Side-chain requirements for an antibody Fv against the exodeoxyribonuclease 7 small subunit

The binder covers a largely helical surface of the exodeoxyribonuclease 7 small subunit from Chloroflexota, together with a loop near the target's amino terminus. Leucine and isoleucine side chains lie among charged and polar groups on this surface, which therefore offers both hydrophobic patches and hydrogen-bonding partners.

Target sequence: MAKTDKTPLALTYEQAFSELESIVEAMENQQQPLDETMKLFERGQILSQHCTSLLDNAELRIKELNTSKSSLDKED

Starting antibody Fv: VH: QVQLVQSGAEVKKPGASVKVSCKASGYTSDWSYDHWVRQAPGQGLEWMGLIGPDVGLTKYAPRLQDRVTMTRDTSTSTVYMELSSLRSEDTAVYYCARVDFYYDGSRFYWGQGTTVTVSS VL: DVVMTQSPLSLPVTLGQPASISCKSSQSLDEFLGNSVLNWFQQRPGQSPRRLIYEASRRDSGVPDRFSGSGSGTDFTLKISRVEAEDVGVYYCMQELHDPHTFGQGTRLEIK

This is the structural model for those sequences.
């Protein structure tokens, strides 16, 4: 894919969040032309969605581990 | 394939600045991140910083942050690294490197290196 | 800064024999989904580095399968199952999880 609306899977939460913080800072400083600011906003939305997706994945894994442990630990 | 071609060798005096260019050929990704790494003679690799595909992301190694500036010219697919207030210990080969992120992993490309010699 | 410590720093190996390089980090390199953000690079004499391994164990494109990476957390290993003459060079581990990104000191592999 030459261009996608999705962030790459290999981009870690830490990398995505760090870039998102930089985008927010750049937008707050108001040093960009309007069209560049719109591009930053759109990229920020993609990164925010990626971070949310990774957090949702982590929450599901935690729930699965707790469910598996509870099943294994139950005396009944 | 991406190829990274860097500008030629530089000889500088202490206190001067150097600006090294790195031109990418091949396709462009929305998730390409460019790094600069240097290697002093006979020494290991030192990460200097990175610049992302947009103007919102630039990170510098703390040891260099007061002297290094990285910029991007998207119209020419070129990234620049400028190091100011040069000292003899800045004598090194300077590499640009690109990380392209995909769904199934990443690709890592290196430029050929640019020798910067700082001598009086 | 995360300190990356490689051992050995010098590794003379007989042609055709296995080689093993250790890399230890001062902090965990596991991101919160469990993947390790650890790379291995090879730098042949007079050349730019080349990535061999990423995510601790994934071989990069075009890298021979005699190269393998393993480990997680703070302890990582690069193995070469049968050393060939073209493997001479310096090997670096690198972490990309923590800022600033940092390299190990390098391991020089030589044919004895």
């Amino acid at each position: 894919m030459a261009k996608t609306d999705k962030t790459p899977l290999a981009l870690t939460y830490e990398q995505a969040f760090s870039e998102l913080e930089s985008i927010v800072e750049a937008m707050e400083n108001q040093q960009q032309p309007l069209d560049e600011t719109m591009k930053l906003f759109e990229r920020g939305q993609i990164l925010s969605q990626h971070c949310t997706s990774l957090l949702d994945n982590a929450e599901l894994r935690i729930k699965e581990l707790n469910t598996s442990k509870s099943s294994l630990d139950k005396e009944d | 394939q991406v190829q990274l071609v860097q500008s030629g060798a530089e000889v500088k005096k202490p206190g001067a600045s150097v600006k090294v260019s790195c031109k990418a050929s091949g396709y462009t990704s929305d998730w390409s991140y460019d790094h600069w790494v240097r290697q002093a003679p006979g020494q290991g690799l030192e990460w200097m910083g990175l610049i992302g595909p947009d103007v919102g992301l630039t990170k510098y190694a703390p040891r260099l942050q007061d002297r290094v500036t990285m910029t991007r010219d998207t119209s020419t697919s070129t990234v620049y690294m400028e190091l100011s207030s040069l000292r003899s210990e800045d004598t090194a080969v300077y590499y640009c490197a690109r990380v392209d992120f995909y769904y199934d992993g990443s690709r890592f490309y290196w430029g050929q290196g640019t020798t910067v010699t700082v001598s009086s | 800064d995360v300190v990356m410590t490689q051992s050995p720093l010098s590794l003379p190996v007989t042609l055709g024999q296995p080689a093993s390089i250790s890399c230890k980090s001062s902090q965990s390199l596991d991101e919160f989904l469990g993947n390790s953000v650890l790379n291995w690079f090879q730098q042949r004499p007079g050349q730019s580095p080349r990535r061999l391994i990423y995510e601790a164990s994934r071989r990069d494109s075009g890298v021979p399968d005699r190269f393998s990476g393993s480990g997680s957390g703070t302890d990582f290993t690069l193995k070469i199952s049968r050393v060939e003459a073209e493997d001479v060079g310096v090997y670096y581990c690198m972490q990309e999880l923590h800022d600033p990104h940092t390299f190990g000191q390098g391991t020089r592999l030589e044919i004895k």

All structures and binding outcomes described here are computational predictions, not measurements. Residues are numbered sequentially along each chain, without an antibody numbering scheme, and the labels heavy and light identify the binder's chains. Each candidate is built from, and compared with, the best design so far, called the parent.

1. On this prediction, proline in place of heavy Gly105 would make binding weaker. The glycine, in CDR-H3, only grazes target Ala10, and the proline variant cannot be placed reliably on the target. Proline restricts the backbone far more than glycine, which may disturb the loop in this parent, but the contacts do not establish a cause.

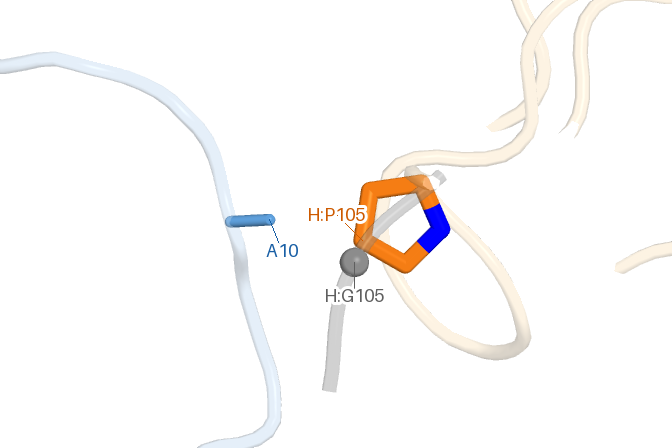
Proline in place of heavy Gly105 near target Ala10, with the old residue in gray, the new in orange and the target's in blue. Each close-up shows one of several predicted models, with close polar atoms joined by dashes; some don't hold up in repeat predictions, and the text doesn't count them.

2. Once leucine is introduced in place of heavy Tyr33, the Fv is predicted to become a far weaker binder. This CDR-H1 tyrosine rests against target Leu11 and Glu19 and hydrogen-bonds to Glu19 and Arg43. With leucine, no dependable complex emerges. Leucine remains hydrophobic but has neither the ring nor the hydroxyl, so it probably cannot serve this partly charged site.

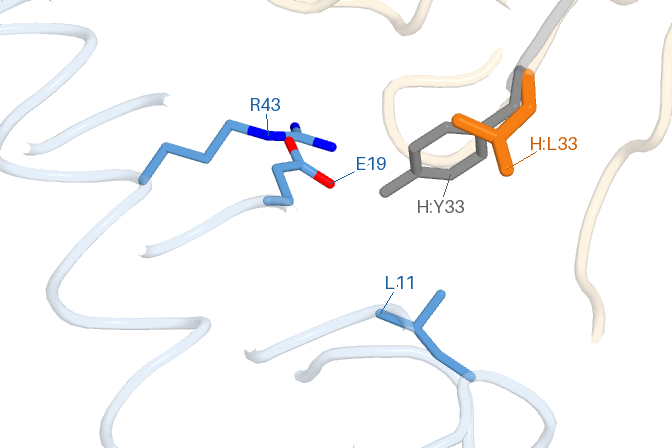
Leucine in place of heavy Tyr33, laid onto the parent's pose beside target Leu11, Glu19 and Arg43.

3. The variant with tyrosine in place of heavy Trp31 shows reduced predicted binding. The CDR-H1 tryptophan spans target Thr7, Pro8 and Leu11 in the loop and Arg43, Ile46 and Leu47 on a helix. A smaller, more polar ring may bridge these regions less well in this parent, although the variant's placement is too uncertain to tell.

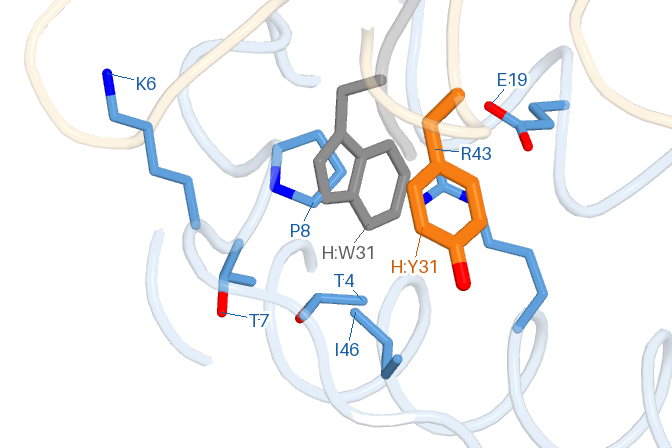
Tyrosine in place of heavy Trp31, with target residues including Thr7, Pro8, Arg43 and Ile46.

4. As modelled, tryptophan in place of heavy Val55 together with serine in place of heavy Leu57 would weaken binding. In the parent's CDR-H2, the valine meets target Leu40 and the leucine lies against target Glu19. The candidate has no well-defined binding position. Tryptophan may crowd its site and serine may give up useful nonpolar surface, but their effects cannot be separated.

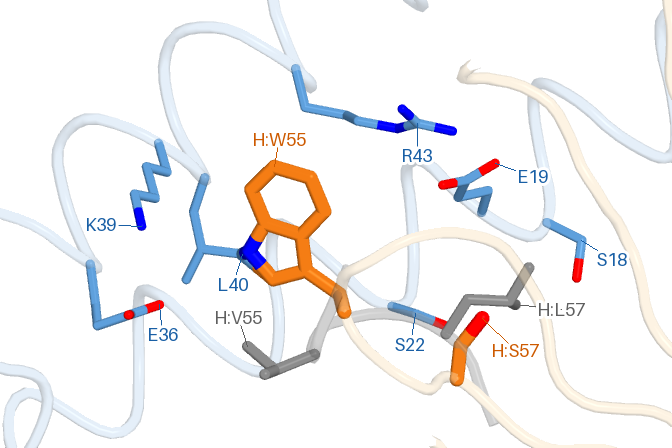
Tryptophan in place of heavy Val55 and serine in place of heavy Leu57, near target Glu19, Ser22, Lys39 and Leu40.

5. With arginine in place of heavy Gly56 and histidine in place of heavy Gly105, the Fv is expected to bind more weakly. Heavy Gly56, in CDR-H2, brushes target Ser22 and Ala26, as heavy Gly105 does target Ala10. No trustworthy arrangement is obtained for the candidate. Either larger side chain could meet a shortage of room or alter its loop.

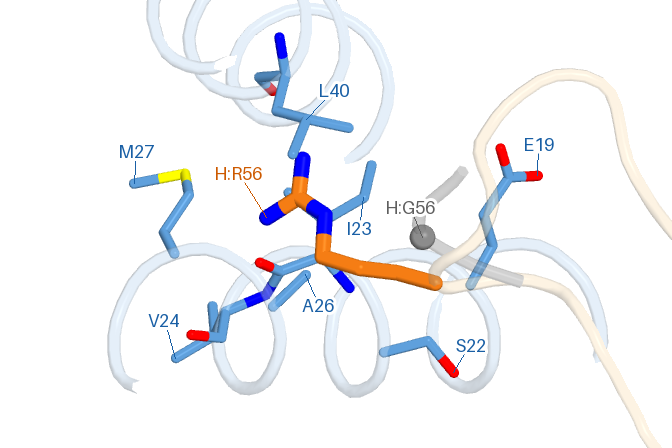
Arginine in place of heavy Gly56, laid onto the parent's pose near target Ser22, Ile23 and Ala26.

6. The variant with valine in place of both heavy Gly52 and heavy Leu57 shows greatly improved predicted binding. Heavy Gly52 has no persistent contact, whereas Val52 lies against target Glu19, formerly the partner of heavy Leu57. The binder shifts, and heavy Val57 settles on target Ser22 and Ile23. Heavy Trp31 gains a hydrogen bond to the backbone of target Lys6, heavy Val55 reaches target Arg43, and heavy Phe101 reaches target Gln15. Heavy Tyr103 leaves target Lys6, and light Leu33 loses its backbone hydrogen bond to target Arg61. The compact valines plausibly seat CDR-H2 better against the helix, though neither can be credited alone. Both are carried forward.

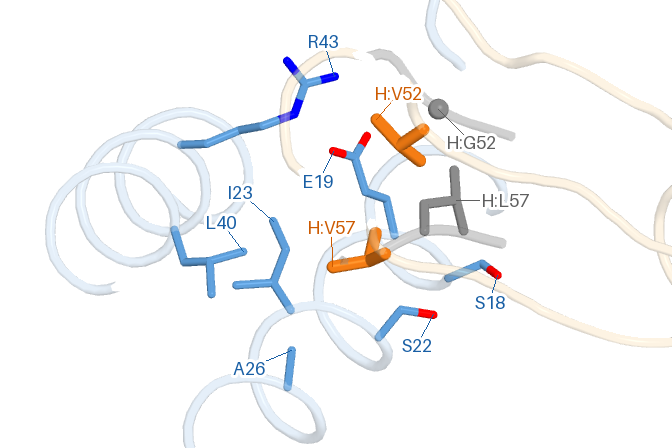
Valine in place of heavy Gly52 and heavy Leu57, near target Glu19, Ser22 and Ile23.

7. On this prediction, tyrosine in place of heavy Trp31 would leave the new parent's binding about the same. Tyrosine keeps target Thr7 and Pro8 but gives up Lys6, Leu11, Arg43, Ile46 and Leu47. Meanwhile, light Glu31 meets target Thr12 and light Asp99 hydrogen-bonds to target Ser18. These gains may offset an edit that is costly in candidate 3. The parent retains tryptophan.

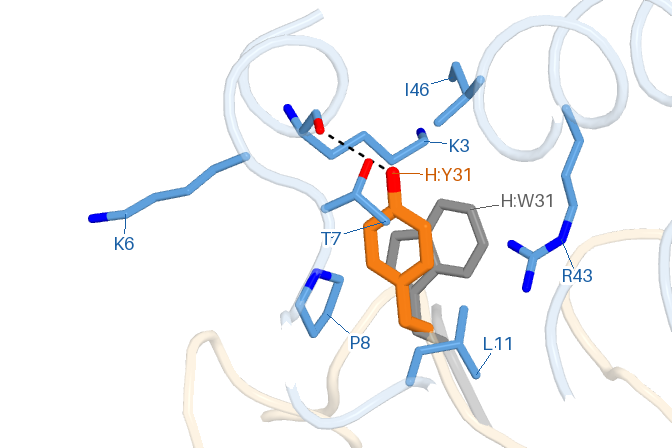
Tyrosine in place of heavy Trp31, with target Lys6, Thr7, Pro8, Leu11 and Arg43 among the residues drawn.

8. Once threonine is introduced in place of heavy Tyr33 and lysine in place of light Glu31, predicted binding becomes weaker. The tyrosine contacts target Leu11 and hydrogen-bonds to Glu19 and the Gln15 backbone, while threonine makes no lasting contact. In CDR-L1, the glutamate only skims target Tyr13 and Glu14, whereas lysine lies along Thr12 and Glu14. Its positive charge should suit that site, so the missing tyrosine is the likelier cause.

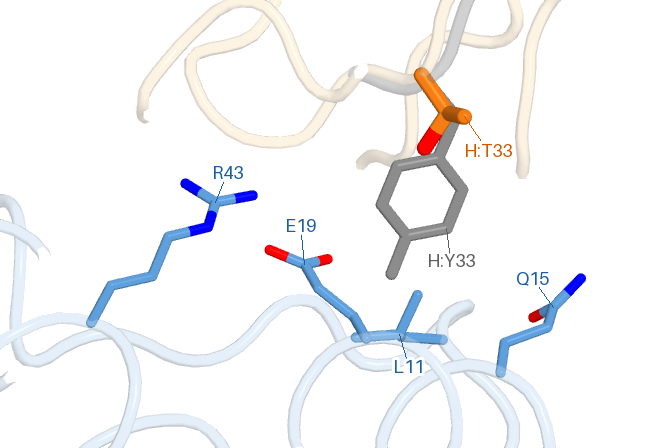
Threonine in place of heavy Tyr33, with target Leu11, Gln15, Glu19 and Arg43.

9. The variant with tyrosine in place of light Val37 shows improved computed binding. The CDR-L1 valine does not consistently reach the target. Tyrosine extends across target Thr12, Glu14 and Gln15, hydrogen-bonding to Thr12 and the Glu14 backbone, and light Leu33 gains contact with target Leu55. A long ring with a polar tip appears well suited to this spot, where the target's loop enters a helix. This candidate becomes the parent.

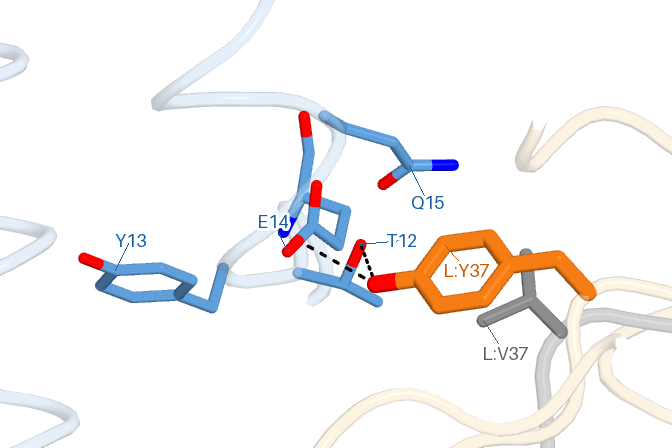
Tyrosine in place of light Val37, with target Thr12, Tyr13, Glu14 and Gln15.

10. As computed, glutamate in place of heavy Tyr33 would make binding far weaker. The edit removes the ring that lies on target Leu11 and Glu19, along with the tyrosine's hydrogen bonds to Glu19 and the Gln15 backbone. The resulting complex is poorly defined, but repulsion between the new carboxylate and target Glu19 may add to the loss.

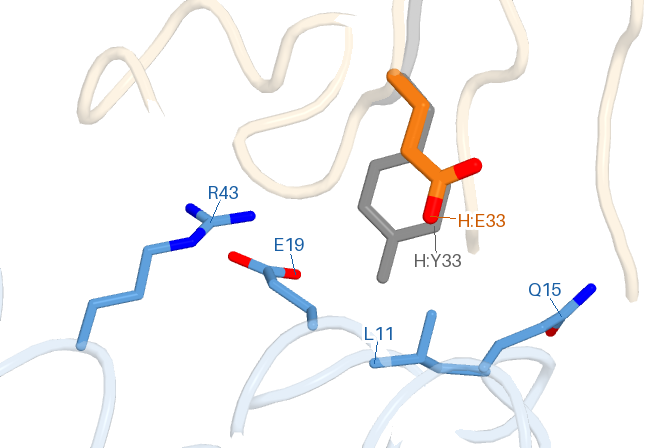
Glutamate in place of heavy Tyr33, laid onto the parent's pose beside target Leu11, Gln15, Glu19 and Arg43.

11. With phenylalanine in place of heavy Trp31, the Fv is predicted to be neither appreciably tighter nor weaker as a binder. Phenylalanine loses target Leu11 but preserves the contacts with Thr7, Pro8, Arg43, Ile46 and Leu47. A smaller hydrophobic ring thus seems sufficient in this parent. Tryptophan stays.

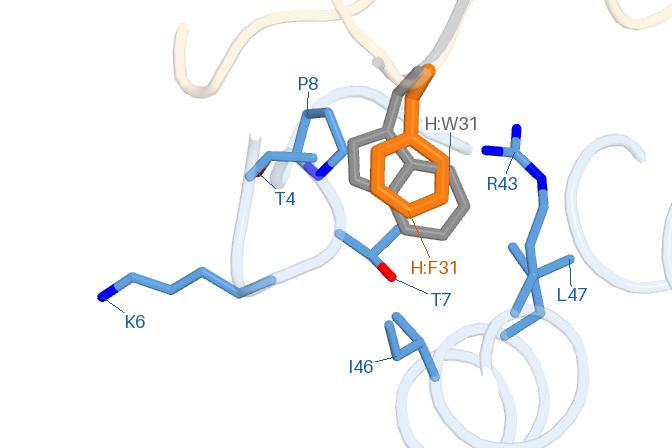
Phenylalanine in place of heavy Trp31, near target Thr7, Pro8, Arg43, Ile46 and Leu47.

12. The variant with tyrosine in place of heavy Trp31 and leucine in place of heavy Val57 shows reduced modelled binding. Tyrosine holds target Thr7, Pro8, Arg43 and Ile46 but loses Leu11 and Leu47. Leucine keeps target Ser22 and Ile23 and adds Leu40, so an added contact does not guarantee a gain. The tolerance of tyrosine in candidate 7 casts suspicion on leucine's bulk, but that parent differs, and either edit may contribute.

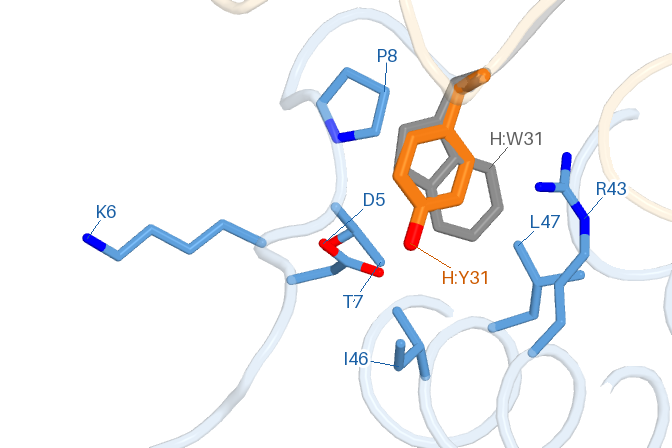
Tyrosine in place of heavy Trp31, near target Thr7, Pro8, Arg43, Ile46 and Leu47.

13. On this prediction, isoleucine in place of heavy Tyr33 would weaken binding greatly. Its branched aliphatic side chain cannot reproduce the hydrogen bonds to target Glu19 and the Gln15 backbone, and the variant finds no convincing fit. Taken with leucine, threonine and glutamate, it suggests that neither hydrophobicity nor polarity alone replaces tyrosine's combination of reach, ring and hydroxyl.

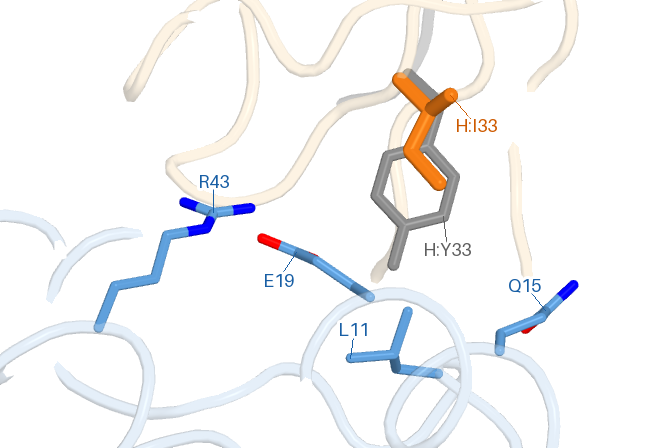
Isoleucine in place of heavy Tyr33, laid onto the parent's pose beside target Leu11, Gln15, Glu19 and Arg43.

14. Once proline is introduced in place of heavy Gly105 in the present parent, the Fv is predicted to become a tighter binder. Proline rests against target Ala10, which glycine scarcely reaches. The backbone hydrogen bond with Ala10 passes from heavy Tyr102 to heavy Phe101, and Tyr102 gains contact with target Pro8. Heavy Asp54 forms a salt bridge with target Lys39, while heavy Tyr33 loses its bond to the target Gln15 backbone. The contrast with candidate 1 suggests that the intervening edits position CDR-H3 where a rigid ring is useful. Proline is carried forward.

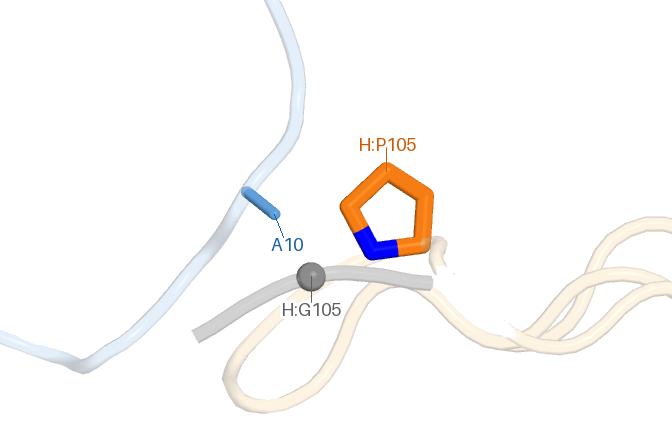
Proline in place of heavy Gly105 beside target Ala10, with the parent laid onto the new pose.

15. The variant with arginine in place of heavy Leu50 and glycine in place of light Glu31 shows improved predicted binding. The CDR-H2 leucine has no stable target partner, whereas arginine hydrogen-bonds to target Ser18 and Ser22. Glycine, like the glutamate, is only marginally in contact with target Glu14, but removes a potentially repulsive charge. The backbones of light Phe32 and heavy Thr58 gain hydrogen bonds to target Glu14 and Ser22, respectively, and heavy Lys59 forms a salt bridge with target Glu21. Either edit could account for the benefit, and both are kept.

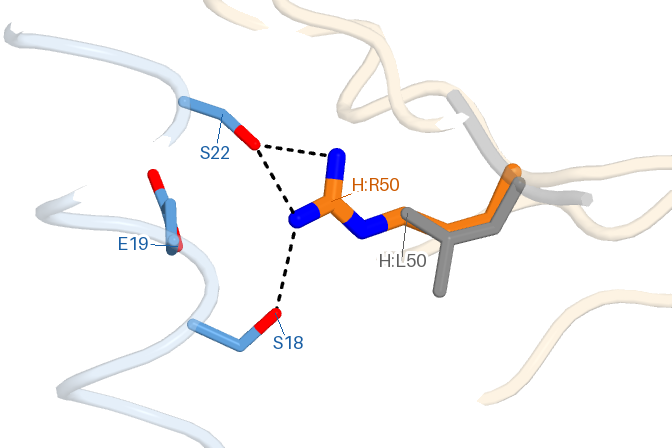
Arginine in place of heavy Leu50, with target Ser18, Glu19 and Ser22.

Candidate 15 is the best design overall, with a confidently modelled interface and far stronger predicted binding than the start. It carries heavy Arg50, Val52, Val57 and Pro105, and light Gly31 and Tyr37.

Final sequence: VH: QVQLVQSGAEVKKPGASVKVSCKASGYTSDWSYDHWVRQAPGQGLEWMGRIVPDVGVTKYAPRLQDRVTMTRDTSTSTVYMELSSLRSEDTAVYYCARVDFYYDPSRFYWGQGTTVTVSS VL: DVVMTQSPLSLPVTLGQPASISCKSSQSLDGFLGNSYLNWFQQRPGQSPRRLIYEASRRDSGVPDRFSGSGSGTDFTLKISRVEAEDVGVYYCMQELHDPHTFGQGTRLEIK

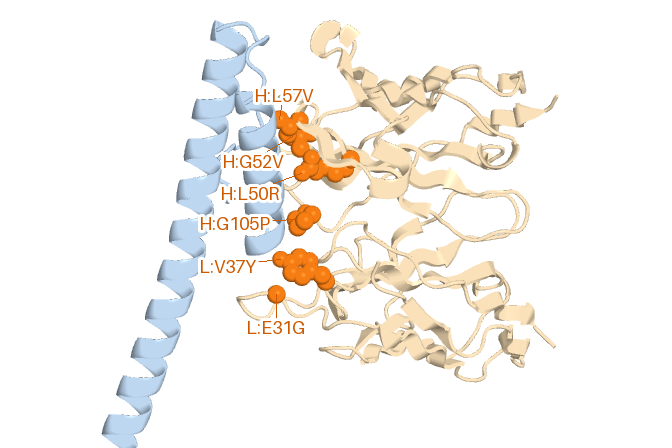
The final complex, with the target in pale blue, the binder in pale orange and the side chains that differ from the start as orange spheres.

The predictions favor aromatic residues along the target's loop and adjoining helix. Tyrosine at heavy 33, against target Leu11 and Glu19, is the clearest preference, and tyrosine at light 37 engages target Thr12, Glu14 and Gln15. Heavy 31 accepts tryptophan or, in a later parent, phenylalanine against target Arg43, Ile46 and Leu47, while tyrosine is less dependable. Heavy Phe101 covers target Ala10 and Leu11, and light Phe32 and Leu33 cover target Tyr13 and Leu55, although alternatives to these remain untested.

In CDR-H2, the predictions favor paired valines at heavy 52 and 57, surrounded by polar partners for the helices: heavy Asp54 for target Lys39 and Arg43, heavy Lys59 for target Glu21, and heavy Arg50, assessed only alongside light Gly31, for target Ser18 and Ser22. Proline at heavy 105 is favored only once other edits are present. The predictions argue against aliphatic, short or acidic replacements for heavy Tyr33 and, more tentatively because the edits come in pairs, against added bulk at heavy 55 to 57.